# Mutations in a nanobody against a DUF2267 domain-containing protein

The target is a DUF2267 domain-containing protein from *Siculibacillus lacustris*.

Target sequence: MTLPRDYVRAFQDFEQFLGDLKDSTLLATHNVAYAETRAVLHVFRRRLTAEQGLAFATVLPPLLRALFVEDWPIGAPVARFGDPDDLAAEVAAEREPHNVAPSSAIADVAATLRRHVDRVALDQVLAALPDGARAYWRA

Starting nanobody, numbered sequentially along the chain: EVQLVESGGGLVQAGESLRLSCAASGSTSGIRMRGWYRQPPGKQREGVAAIYSDGYILYAESVKGRFAISKANAKNTVYLQMNSLRPEDTAVYYCKVSQGVDLYWGQGTQVTVSS

Modelled complex:
Amino acid sequence: MTLPRDYVRAFQDFEQFLGDLKDSTLLATHNVAYAETRAVLHVFRRRLTAEQGLAFATVLPPLLRALFVEDWPIGAPVARFGDPDDLAAEVAAEREPHNVAPSSAIADVAATLRRHVDRVALDQVLAALPDGARAYWRA
Amino acid sequence: EVQLVESGGGLVQAGESLRLSCAASGSTSGIRMRGWYRQPPGKQREGVAAIYSDGYILYAESVKGRFAISKANAKNTVYLQMNSLRPEDTAVYYCKVSQGVDLYWGQGTQVTVSS
Repeated sequence: MTLPRDYVRAFQDFEQFLGDLKDSTLLATHNVAYAETRAVLHVFRRRLTAEQGLAFATVLPPLLRALFVEDWPIGAPVARFGDPDDLAAEVAAEREPHNVAPSSAIADVAATLRRHVDRVALDQVLAALPDGARAYWRA
Repeated sequence: EVQLVESGGGLVQAGESLRLSCAASGSTSGIRMRGWYRQPPGKQREGVAAIYSDGYILYAESVKGRFAISKANAKNTVYLQMNSLRPEDTAVYYCKVSQGVDLYWGQGTQVTVSS
């Protein structure tokens, strides 16, 4: 089966992102890197309205964008960003209780994202989001 | 910028030990992770061990129980103690640090384990 070039490129971009995260942090597998990325994106989106989330999604590569919006419970109360240690704990809890992840998971994903997107576009979008959004994605 | 210099590599017999050192210099504040990677002959580079600024440590499954990573913050140095070495551990070993968005690599040091 032949896939459209845009889908092949989207898959390649996603594999490169996960590979970079895995290799730069010594995570064991692409699946672990995937789960960490999903957790960091989903904890972040809880601090956004749906409209704000769509604005942020514009800077993401296609499969990261799909992962960001996956299973979004539209209408849930918007959370405050809060303390970095609490955010890190929330990311860890988003995974299985016995999974061990570095306490720097948010910073690791943020650094990887900044290597894979237009940094100017990212910073412009973050400036229009609630206080704490820029700090969340500071590597 | 961060500069990294590895040392301690060499030729040893199976079952022996080696200790690798990696000294960091330059603008070293804000380093989040220090790690050891290796590239076996004809294979892709793979992660071996990492130590994070908060003390969290990771090991590749193949080296757990045999290798130990540690750091001396006052010397900006990370160490890899390699015990019970096997021929499969033969590789060029690289030091790596993560600092913000940037990744810095050392030149590598050869470790050869003969049977």

All structures and binding outcomes here are predictions from a modeled interface, not measurements.

## 1. G100F and L103T

G100F with L103T is predicted to weaken binding greatly relative to the starting nanobody, which is the initial reference. In the binder's CDR3, G100 only grazes target A111 and A139, while L103 rests against target S24 and R115. The candidate has no reliable bound model. Phenylalanine may crowd the loop, and threonine offers less nonpolar surface than leucine.

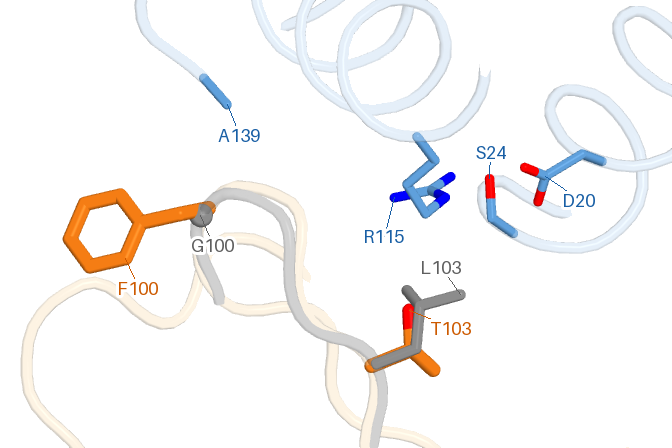
L103T and G100F overlaid on the earlier pose, with old side chains gray, new ones orange and target D20, S24, R115 and A139 blue. Here and below, any dashes link polar atoms that lie close in one sampled model; only those that persist from model to model count as bonds in the text.

## 2. G100S and L103E

Combining G100S and L103E ranks far lower, and the binding mode becomes uncertain. Even serine could restrict a backbone shape that glycine allows. Glutamate might in principle pair with target R115, but nothing suggests that it makes up for leucine's packing there.

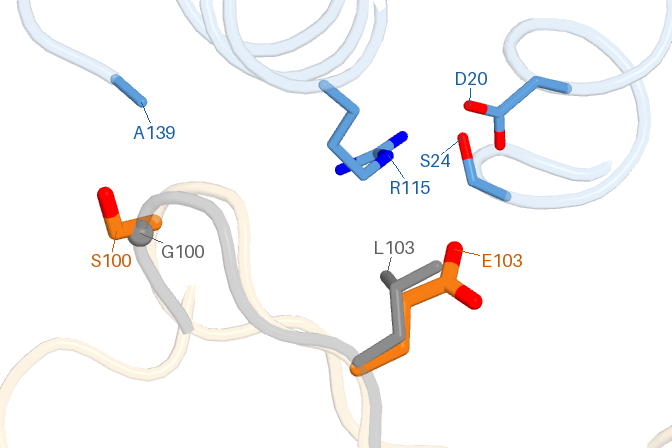
L103E and G100S overlaid on the earlier pose, with target D20, S24, R115 and A139.

## 3. Y56D and L103Y

With Y56D and L103Y, predicted affinity falls sharply. Y56, in the binder's CDR2, covers the nonpolar target stretch V100, A101 and P102, where aspartate would probably be costly to bury. Tyrosine may also fit poorly in place of binder L103, although no dependable complex is available to show either effect.

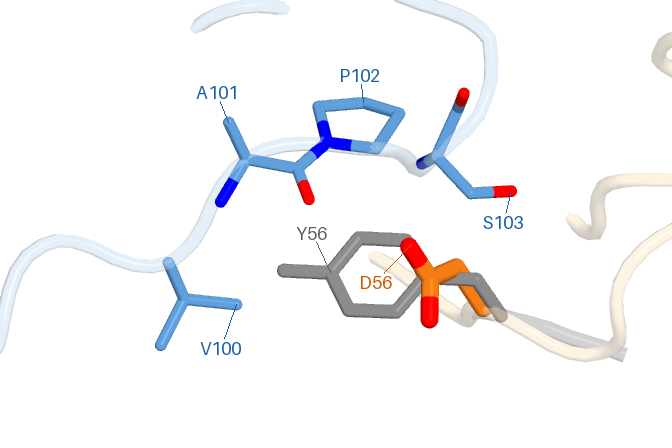
Y56D overlaid on the earlier pose, with target V100, A101, P102 and S103.

## 4. Y56S and L58D

Y56S and L58D together are expected to hurt considerably. Binder L58 lies against target L26, so the pair puts small polar groups at two hydrophobic contacts. The new contacts cannot be assigned, but lost nonpolar packing is a plausible cause.

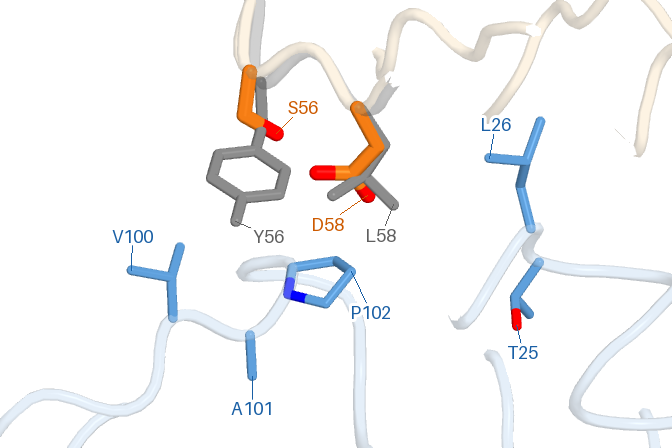
L58D and Y56S overlaid on the earlier pose, with target T25, L26, V100, A101 and P102.

## 5. Y56V and L103A

The Y56V and L103A pair is expected to reduce affinity substantially, and its placement on the target is unresolved. Both side chains are nonpolar but shorter than before. Valine may fall short of target V100 to P102, or alanine of target S24 and R115.

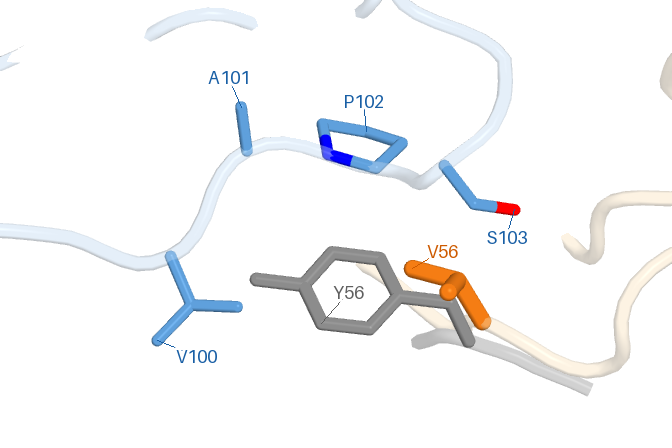
Y56V with target V100, A101, P102 and S103.

## 6. L58N and K96R

L58N with K96R is predicted to strengthen binding, and this candidate becomes the reference. Binder K96 has only marginal contact with target D23 and S24, whereas R96 hydrogen-bonds to the D23 backbone and packs against S24. Binder N58 gives up leucine's contact with target L26 and just brushes L27. Arginine's longer reach may outweigh that loss, but neither mutation is tested alone.

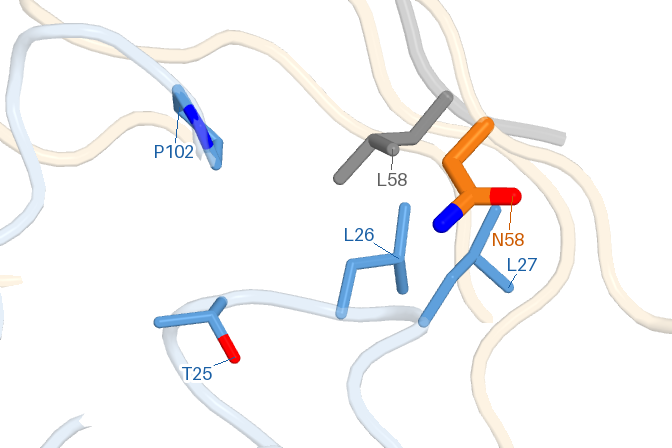
L58N with target T25, L26, L27 and P102.

## 7. G35I and Y59L

Predicted affinity falls steeply with G35I and Y59L. Neither original binder residue touches the target consistently, and the candidate lacks a trustworthy pose, so contacts do not explain the result. The mutations could disturb the nanobody's own structure.

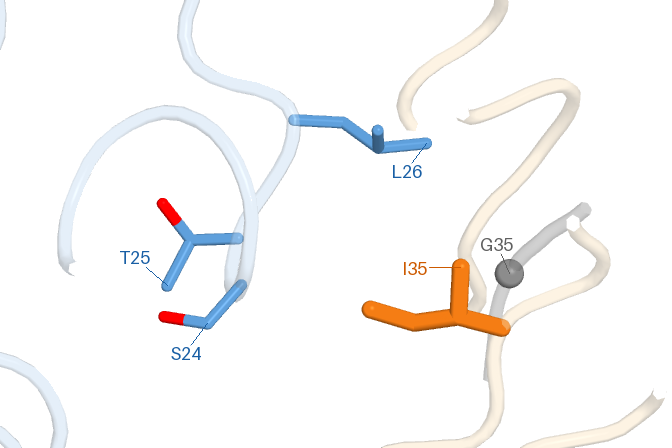
G35I with target S24, T25 and L26.

## 8. N58Y and G100L

The candidate carrying N58Y and G100L ranks far below the reference. Both mutations add bulk where contact is light, at binder 58 near target L27 and at binder 100 near target A111 and A139. No convincing complex results, which suggests that a light contact need not mean there is room to fill.

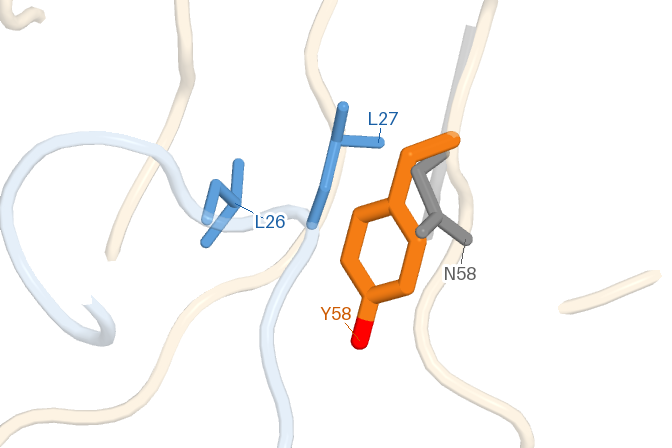
N58Y with target L26 and L27.

## 9. A50D and D54V

A50D and D54V are predicted to weaken binding markedly. Binder D50 still meets target L26, but sets a carboxylate against that hydrophobic side chain. Binder V54 loses aspartate's hydrogen bond to target S103 and makes no lasting contact in return.

Elsewhere, binder Y37 trades its hydrogen bond to the target D23 backbone for bonds to the S24 and T25 backbones. Binder Y52 gains one to target D108, while binder R32 stops packing against target S104 and A107. The added bonds apparently do not offset the losses.

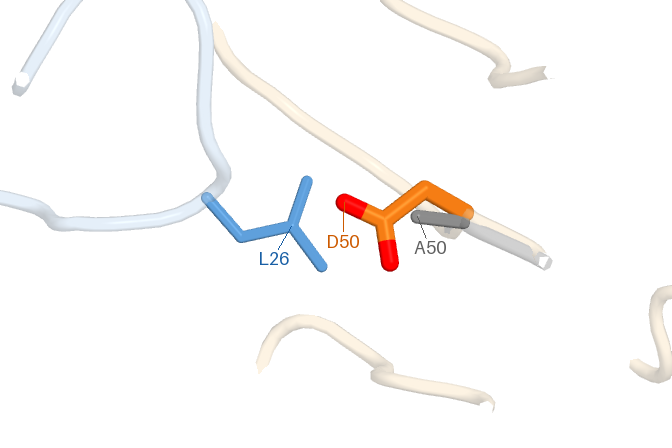
A50D beside target L26, with the old binder overlaid on the new pose.

## 10. R32Y and V101T

Introducing R32Y and V101T is expected to hurt badly. Binder R32, in CDR1, forms a salt bridge with target D108 that tyrosine cannot keep. Binder V101 packs against target R114 and R115 and makes a backbone hydrogen bond to R115. Threonine is similar in shape but more polar, and may pack less well. With the new pose in doubt, both explanations remain inferences.

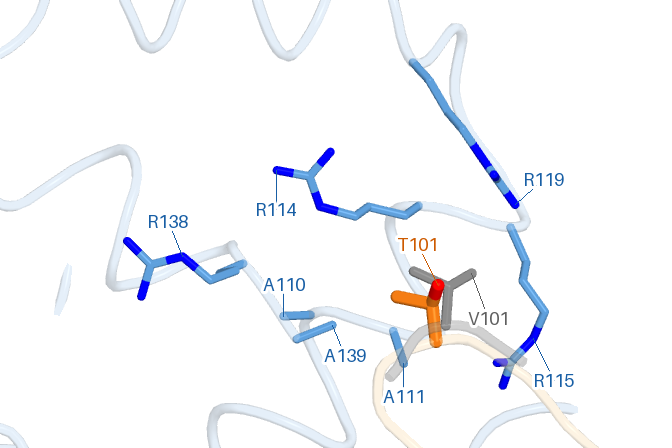
V101T overlaid on the earlier pose, with target residues including A111, R114, R115 and A139.

## 11. D54R and L103I

D54R paired with L103I ranks much lower and yields no clear binding mode. Arginine replaces a short hydrogen-bond partner of target S103 with a long cation. Isoleucine moves leucine's branch closer to the backbone, possibly spoiling the fit against target S24 and R115.

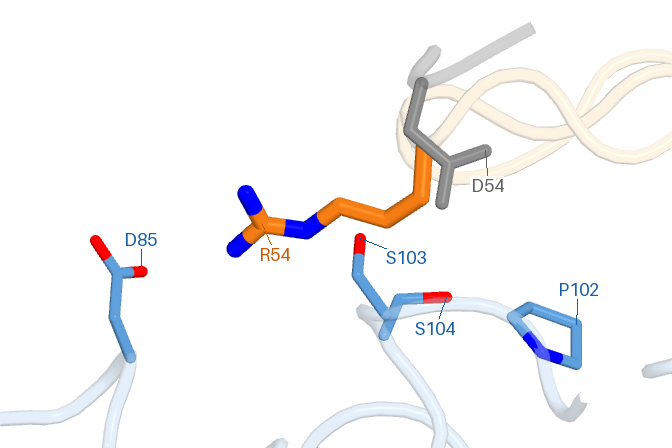
D54R overlaid on the earlier pose, with target D85, P102, S103 and S104.

## 12. Y56L and N58L

With Y56L and N58L, predicted affinity rises sharply, and both are carried into the new reference. In the outgoing reference, binder Y56 packs only against target P102, whereas L56 spans V100, A101 and P102. The restored binder L58 again meets target L26, although binder R32 loses contact with target S104. Fuller coverage of the two hydrophobic patches probably explains the joint gain.

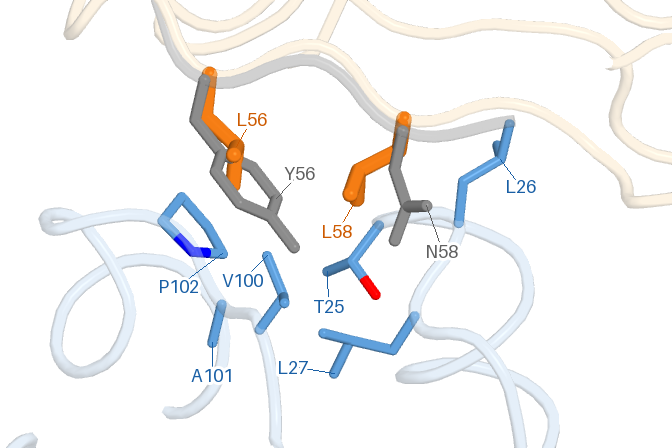
Y56L and N58L with target T25, L26, L27, V100, A101 and P102.

## 13. Y52W and L103R

Y52W and L103R are expected to reduce affinity greatly, and the modeled complex is unreliable. Binder Y52 hydrogen-bonds to the target T25 backbone and packs against T25 and P102, a site where tryptophan may be too large. Arginine at binder 103 would also bring a like charge near target R115.

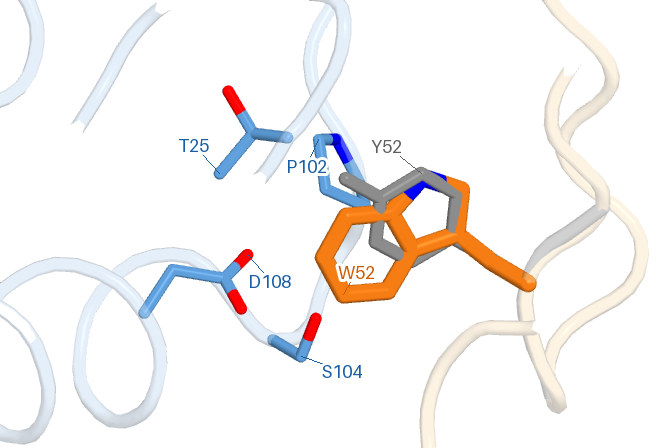
Y52W overlaid on the earlier pose, with target T25, P102, S104 and D108.

## 14. Y52F and R96K

Together, Y52F and R96K are predicted to weaken binding severely, leaving no well-defined pose. Phenylalanine keeps the ring but lacks the hydroxyl that can bond to the target T25 backbone. Lysine replaces binder R96, which in this reference packs against target S24 and hydrogen-bonds to its backbone. Either change could be responsible.

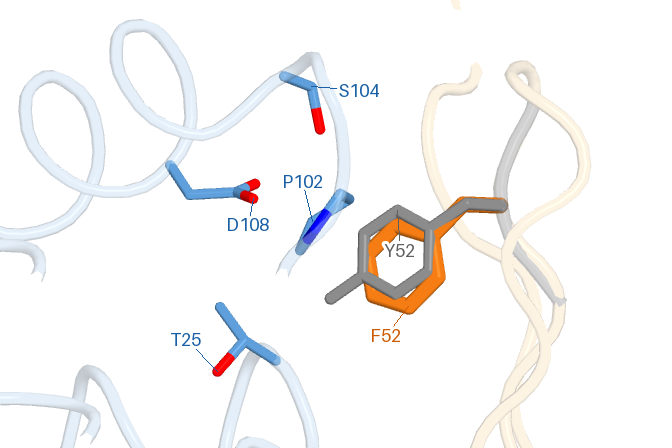
Y52F overlaid on the earlier pose, with target T25, P102, S104 and D108.

## 15. Y52H and R96K

Y52H with R96K is expected to enhance affinity, and this candidate becomes the reference. Binder H52 keeps the hydrogen bond to the target T25 backbone and the packing against T25 and P102, while binder K96 forms a salt bridge with target D23. Binder D54 gains contact with target P102 and binder S98 bonds to the target S24 backbone, though binder M33 loses contact with target T25.

This candidate differs from the preceding one only at position 52, so histidine is clearly favored over phenylalanine, probably because its ring can donate a hydrogen bond. The gain over the previous reference still belongs to both mutations jointly.

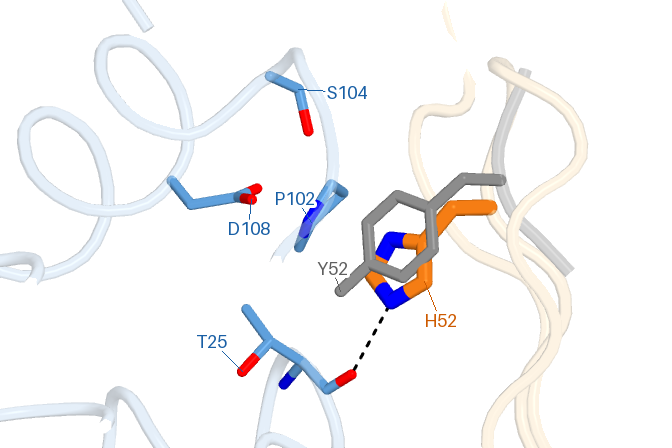
Y52H with target T25, P102, S104 and D108.

## 16. K96D and S98M

K96D and S98M cause a large fall in predicted affinity. Aspartate at binder 96 would face target D23 with a like charge, and methionine lacks the hydroxyl that binder S98 can offer the target S24 backbone. Both polar links are probably lost, though the candidate cannot be placed with confidence.

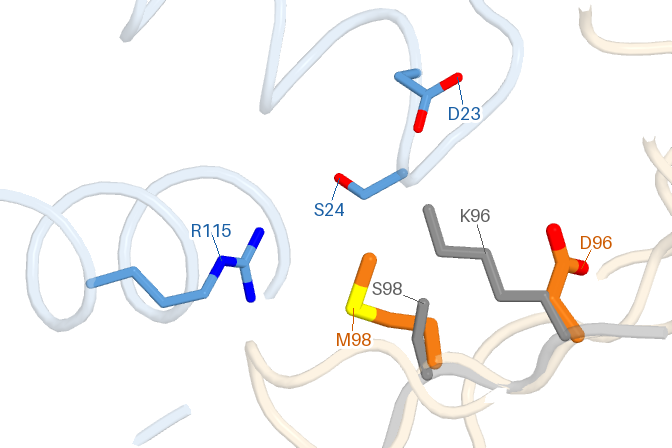
S98M and K96D overlaid on the earlier pose, with target D23, S24 and R115.

## 17. L56V and L103V

The L56V and L103V candidate ranks far lower, so the reference stands. Each side chain loses one carbon and branches nearer the backbone. The bound geometry is uncertain, but valine may not reach target V100 to P102 from binder 56, or target S24 and R115 from binder 103.

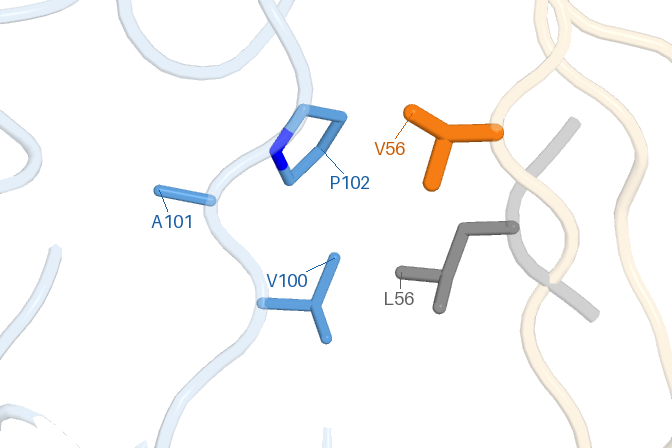
L56V with target V100, A101 and P102.

## The resulting design and what the target favors

Candidate 15 is the best overall, ranking far above the start with a confidently modeled interface. Because binder positions 58 and 96 return to their original residues, its net mutations are Y52H and Y56L.

Final sequence: EVQLVESGGGLVQAGESLRLSCAASGSTSGIRMRGWYRQPPGKQREGVAAIHSDGLILYAESVKGRFAISKANAKNTVYLQMNSLRPEDTAVYYCKVSQGVDLYWGQGTQVTVSS

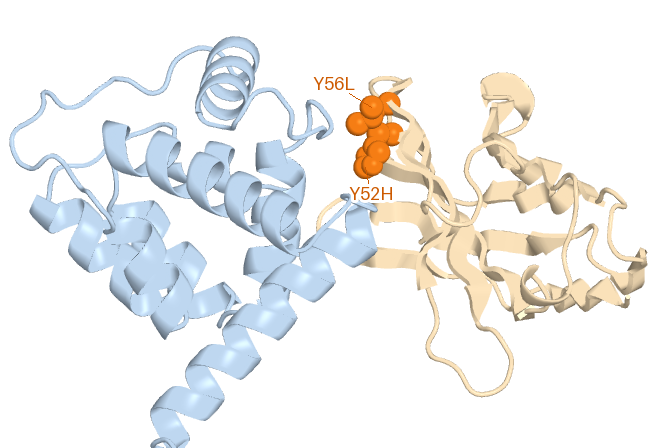
The final complex, with the target pale blue, the binder pale orange and side chains that differ from the start as orange spheres.

The predictions favor a binder that covers the target's hydrophobic patches with aliphatic side chains. Binder L56 lies over target V100 to P102, and binder A50 and L58 join framework Y37 around target L26. In CDR3, V101 packs against target R114 and L103 against target S24 and R115.

The favored polar contacts are a compact ring that donates a hydrogen bond from binder 52 to the target T25 backbone, and bonds from binder Y37, D54 and S98 to target D23, S103 and S24, respectively. Positive side chains at binder 32 and 96 complement target D108 and D23.

The predictions disfavor phenylalanine at binder 52 most directly. They also argue against acidic residues facing the hydrophobic patches or target D23, larger residues at binder G35 or G100, valine at 56 and replacements of L103. These cautions are less certain, since each rests on paired mutations.